# A minibinder at the edge of a pentapeptide repeat

An arginine near the N terminus of the target, a pentapeptide repeat protein from Roseobacteraceae, stands out at this site: separate loops of the starting 87-residue minibinder converge on it with backbone hydrogen bonds.

Target sequence: MSSGRSFRDRDMSGSTFEAVDLSGATLSDVSLAGATLENVDMAACTLTNANLSGASLRDVNLSGAVLSNANIDGATLDGILLTDLLARWRDG

Starting binder: SINRIAETEEELIEAILDALDDDDEDEGVLIIYRDPNGKEYYIPFAEPVRTADEKIAKIERFKALNPKIFDSGLADRIIARIRERAR

A model of the two together, with the target as the first chain:
């Protein structure tokens, strides 16, 4: 059971998260479209119905994190589109 | 409202102190800090803290991780206010 607080129905589009602690948090029905997350602890966090399109994640701890039903168009990992990674995995 | 907008350091300090004291077990607090250049920083308070020592530890960790927003002067001011509120 998560020990963190919930952030529901939030528009965080274009936001900047820098050096923040989101560990154990639940984010549901949120937009992070075009957001920048740098040096963010997201260990064991849960994102459900989240929009990450165009988001930039750098130095993020995602250990144990769960993404469910997320729009990842334009989101990147080390400069690589997540949709590209998933497409290559599925083709392989 | 669980969103707080802060446009000055004084407003940011007060917003952070109020978020640290927030006792809602379910709903997190989101602070939106607008710096003088118009850049917006989103500062979430996701993990509840109860004691002054826990609050201070959280600010010390944030200072260590984010010198661009939280220099030692700002963190020290917040820590001093945490101790004052606990009395």

All structures and binding effects here are predictions, and experiments might show otherwise.

That arginine is R5, and nearby lies a hydrophobic patch of target residues F7, M12, F17, V20 and L22. The binder's third strand covers the patch with Y42 and P44 and pairs with the backbone of target T16. Each candidate applies its swaps to the running best, initially this starting binder.

## The third strand and the hydrophobic patch

In comparison to the running best, the binder carrying E27M/Y42F/E47P shows a predicted loss of affinity. Binder E27 only grazes the target, Y42 lies against target M12, S15 and F17, and E47 sits near the like charge of target D21. The swaps remove that charge pairing and the tyrosine hydroxyl, but the candidate cannot be placed reliably, so I can't assign a cause.

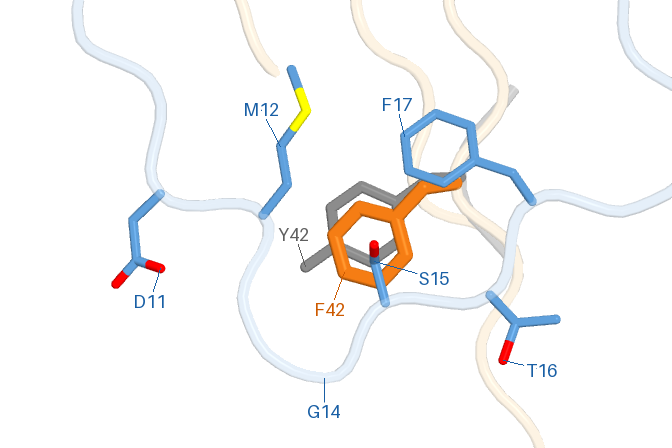
Y42F overlaid on the earlier pose near target M12, S15 and F17, with the old side chain gray, the new one orange and target residues blue. Only one of the repeated predictions is pictured each time, with dashes for its possible hydrogen bonds; the description keeps to bonds found in a majority of the models.

I'd call A19V/Y42F/K58N a predicted loser for binding. Binder A19 and K58 are helix residues without steady target contacts, and no dependable complex emerges. Y42F is common to both candidates so far, making it a suspect, though neither isolates it.

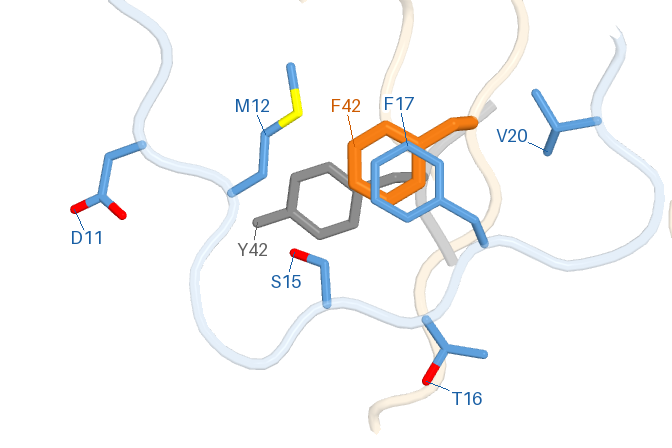
Y42F beside target M12, S15, T16 and F17.

Predicted binding with Y42L worsens. The bound arrangement is uncertain, but leucine may be a poor shape substitute for a flat ring lying against target M12 and F17.

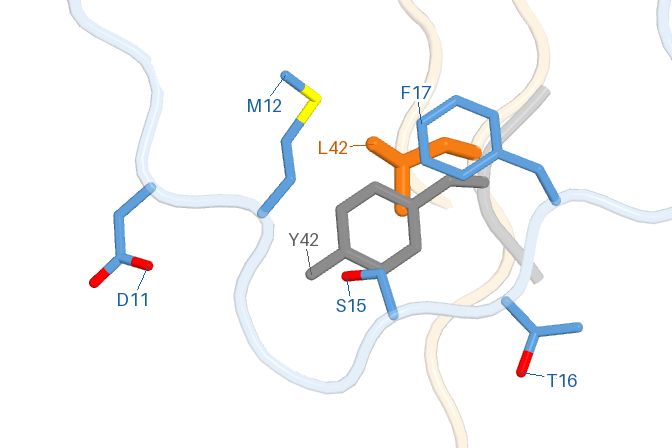
Y42L beside target M12, S15 and F17.

With P44L in place, modelled binding falls. The binder's proline nestles among target F7, F17, V20 and L22, whereas the leucine version has no clear placement. I infer that the compact ring, which also restrains the backbone, suits this spot better than a longer branched chain.

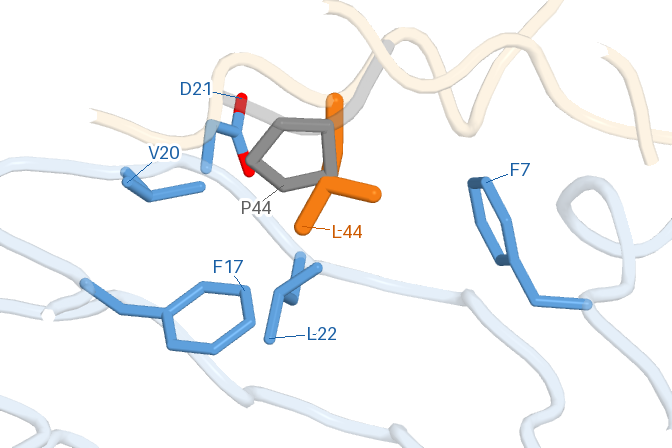
P44L among target F7, F17, V20 and L22.

Against the running best, Y42A/P44L/E47G shows a computed loss of affinity. It trims the binder's tyrosine to a methyl group and removes the acid near target D21. With P44L already unfavorable alone and no trustworthy complex, this says little about the other swaps.

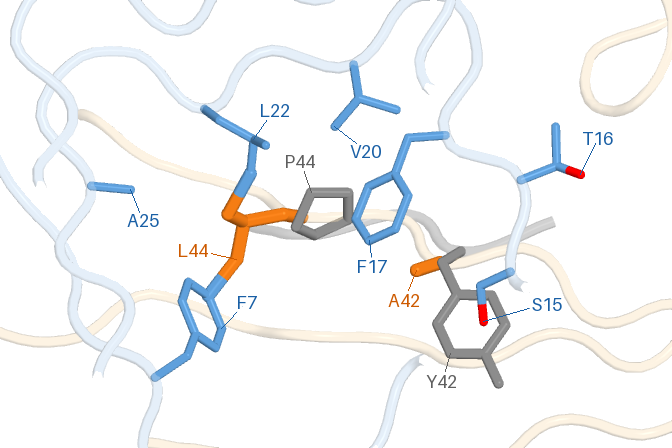
Y42A/P44L near target F7, T16, F17 and L22.

## The loops around target R5 and F7

A46D/P48K looks like a loser for predicted binding. Binder A46 pairs its backbone with target R5 and touches F7, while P48 rests against R5. The new geometry is unresolved, but an acid beside a phenyl ring and a lysine beside an arginine are both plausible liabilities.

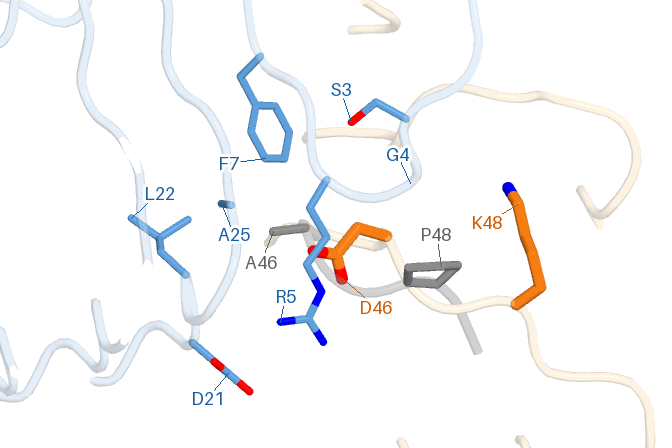
A46D/P48K near target R5, F7 and D21.

Binding with A46G is predicted to worsen. Glycine gives up the methyl group that meets target F7 and loosens the backbone that bonds to R5. Either could matter, though there is no reliable structure to check.

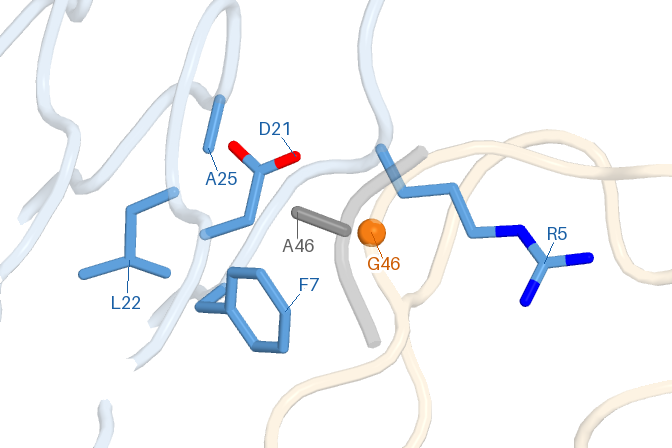
A46G beside target R5, F7 and L22.

With D23T/A46M/K68R in place, expected binding falls. Binder loop residues D23 and K68 merely brush target R5 and E18, respectively, so I suspect methionine crowds the alanine's spot beside F7. The accompanying swaps and an uncertain placement keep that tentative.

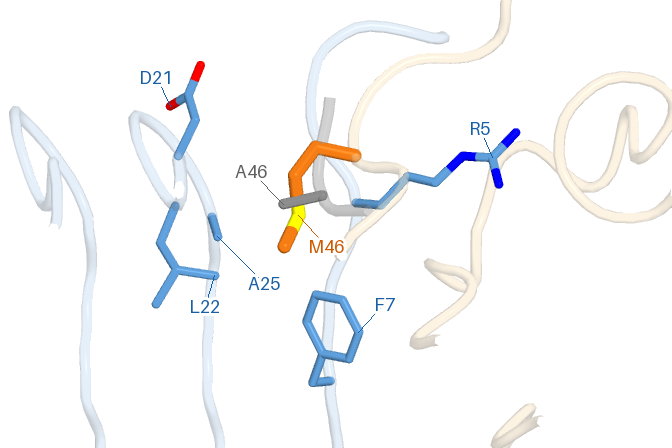
A46M beside target R5, F7 and L22.

The candidate carrying G28T/I43E loses predicted affinity relative to the running best. Binder G28 uses its backbone to hydrogen-bond with target S6 and R10, while I43, in the third strand, has no steady contact. Threonine might distort the loop, or glutamate might unsettle the fold; the modelled complex is too uncertain to tell.

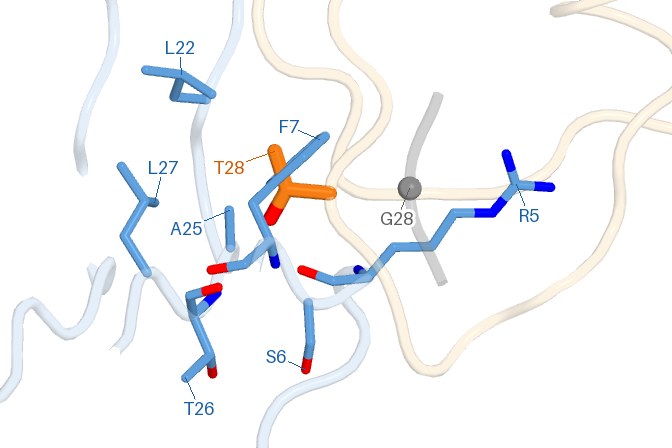
G28T overlaid on the earlier pose near target R5, S6 and F7.

I'd put E40D/A46L down as a predicted loser. Binder E40 only skims target T16, and the candidate finds no convincing fit. Leucine, like methionine, may be too bulky beside target F7. Since glycine also loses, alanine seems about the size this position takes. The starting binder remains the running best.

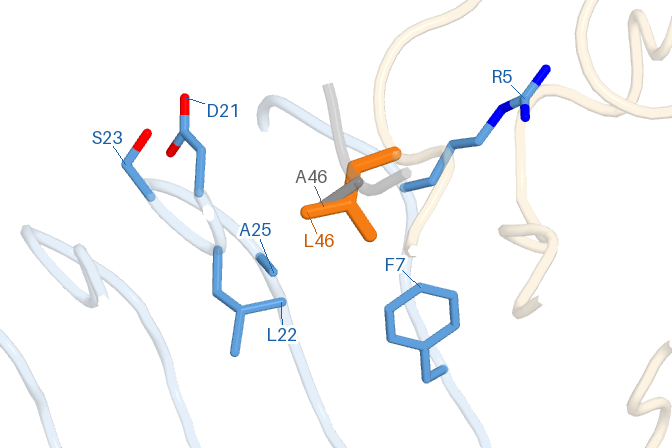
A46L near target R5, F7 and L22.

## The strand pairing and its neighbors

Predicted binding with Y42G improves greatly, and this candidate becomes the running best. The tyrosine's packing against target M12, S15 and F17 disappears, but the backbone hydrogen bond to T16 survives. Binder E40 now pairs with the T16 backbone too, binder S1 meets target R10, and binder N3 hydrogen-bonds to the backbone of target D11.

My reading is that glycine, flexible and without a side chain, lets the strand settle along the target's edge. Leucine may sacrifice the ring's fit without offering that freedom. Phenylalanine keeps the bulk, and alanine appears only alongside the unfavorable P44L, so I wouldn't draw a simple rule about size.

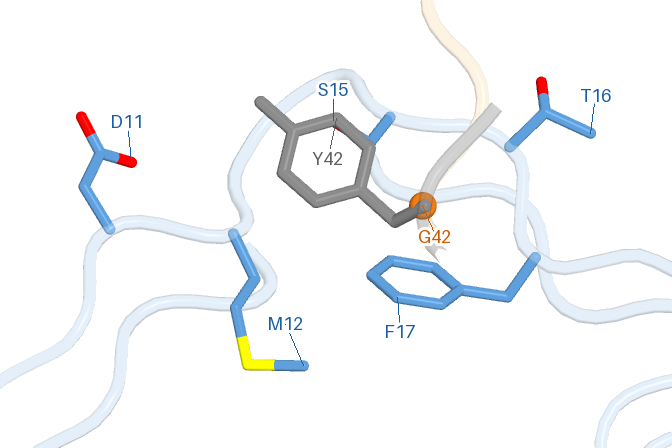
Y42G beside target M12, S15, T16 and F17.

With L30Y/F45Q/E47T in place, computed binding falls sharply. In the running best, L30 on the binder's second strand sits against target F7, M12 and F17, the F45 backbone bonds to target R5, and E47 makes only glancing contact. The candidate has no dependable placement. A larger, more polar tyrosine could disrupt the hydrophobic fit, but the other swaps may contribute.

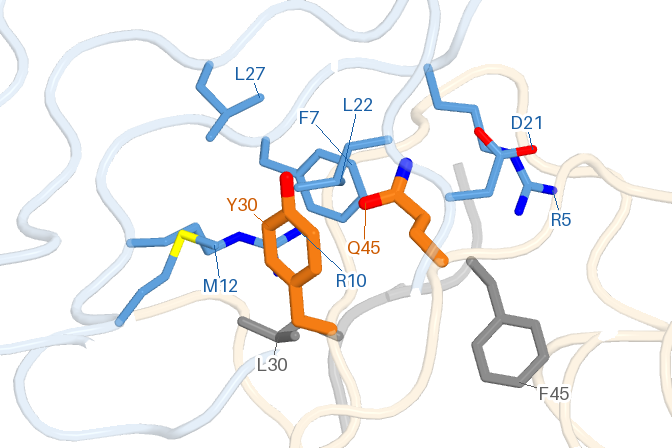
L30Y/F45Q overlaid on the earlier pose near target R5, F7 and M12.

Compared with the running best, F45D/P48G shows a large predicted loss of affinity. Both binder positions engage target R5, F45 through its backbone and P48 through packing. Aspartate favors strands poorly and glycine removes proline's stiffness, so the segment may lose its shape, although its new contacts cannot be read with confidence.

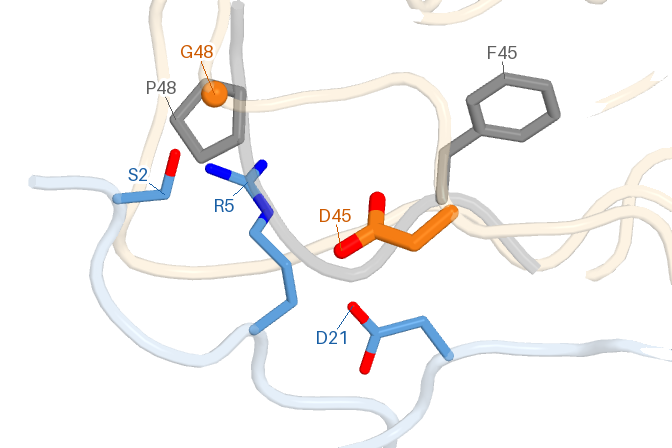
F45D/P48G near target S2, R5 and D21.

I'd call I2N/E40L a predicted winner, and both swaps carry forward. Where binder I2 scarcely reached target R10, N2 now lies against it, while S1 loses that contact. On the third strand, L40 keeps the backbone pairing with target T16 and adds packing against S15. An uncharged, strand-friendly side chain may suit this edge, but the credit belongs to the pair.

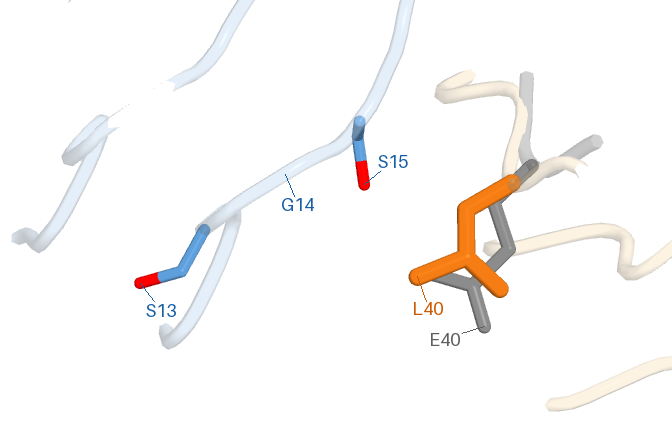
E40L beside target S13, G14 and S15.

## The loops facing target S6 and D21

Modelled binding with E25Y/G28S worsens markedly. Binder E25 is only lightly in touch with target R5, whereas the G28 backbone bonds to target S6 and R10. As with threonine at 28, no credible complex results. That suggests the loop needs glycine's small size or backbone angles, though neither replacement comes alone.

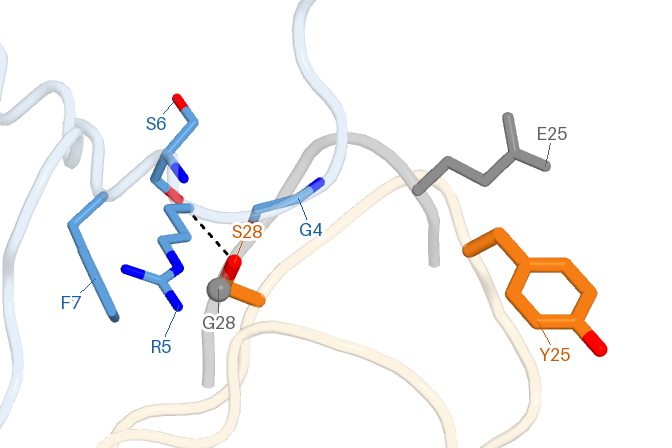
E25Y/G28S near target R5, S6 and F7.

With E47R in place, predicted binding falls steeply. Binder E47 has no steady contact in the running best, while the arginine forms a salt bridge with target D21 and a hydrogen bond to S23. Elsewhere, binder L40 loses its packing against target S15. The local chemistry looks attractive, and these contacts don't explain so large a drop.

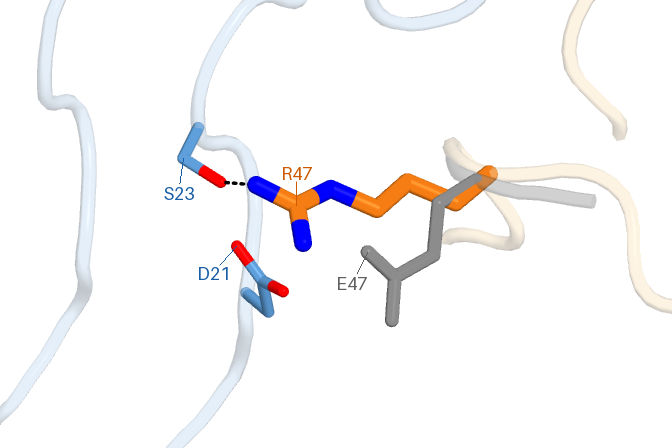
E47R beside target D21 and S23.

In comparison to the running best, the binder carrying I16V/D22S/E47R shows a predicted gain in affinity and takes its place. R47 again engages target D21 and S23, and now also hydrogen-bonds to the backbones of target S2 and S23. Binder D22 has by this point slipped to a marginal contact with target R5, and S22 restores the backbone hydrogen bond. Position 16, in the binder's first helix, has no steady contact before or after.

Since E47R alone fares so poorly, one or both companion swaps make the difference, perhaps by adjusting how the loops sit around the target's N terminus.

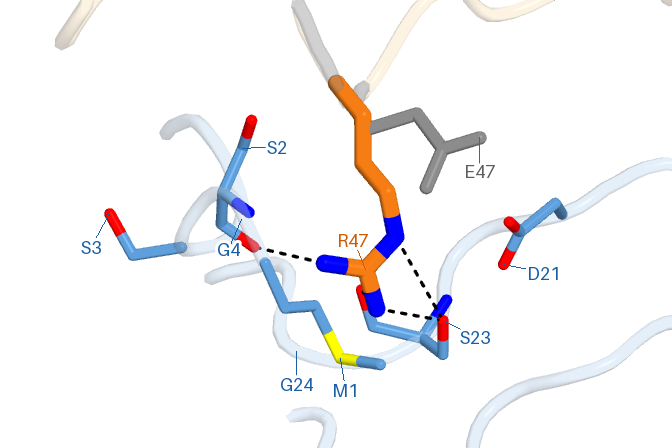
E47R near target S2, D21 and S23.

## The assembled interface

The best design overall carries I2N/I16V/D22S/E40L/Y42G/E47R and is predicted to bind far better than the start.

Final binder: SNNRIAETEEELIEAVLDALDSDDEDEGVLIIYRDPNGKLYGIPFARPVRTADEKIAKIERFKALNPKIFDSGLADRIIARIRERAR

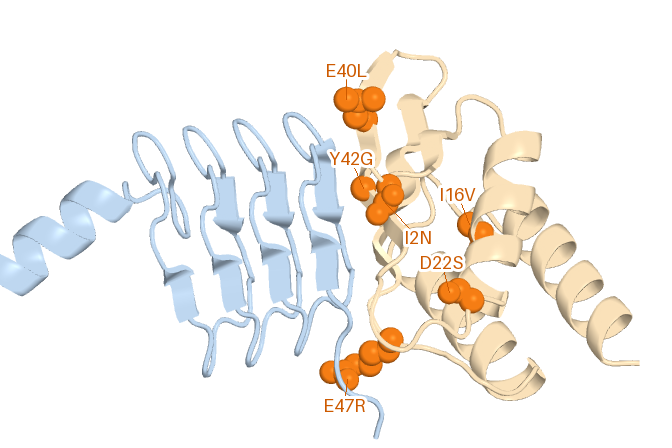
The final complex, with the target pale blue, the binder pale orange and side chains that differ from the start as orange spheres.

The predictions favor a binder that brings its backbone to this target's edge. Glycine at binder position 42 gives the clearest gain, with positions 40 and 42 both pairing to target T16, and glycine at 28 appears to support the bonds to target S6 and R10. The hydrophobic patch around target F7 seems best covered by modest nonpolar side chains: binder L30, P44 and A46. Target R5 is held by the backbone at binder positions 22, 24, 45 and 46, with P48 alongside.

At the margins, leucine at binder position 40 is favored together with I2N, and arginine at 47, facing target D21, only in the company of I16V/D22S. The predictions argue against leucine at 42 or 44 and glycine at 46. Less directly, they discourage bulk or charge at 46, a side chain at 28, tyrosine at 30, and replacing F45 or P48. They also caution against adding a salt bridge without considering how the rest of the interface sits.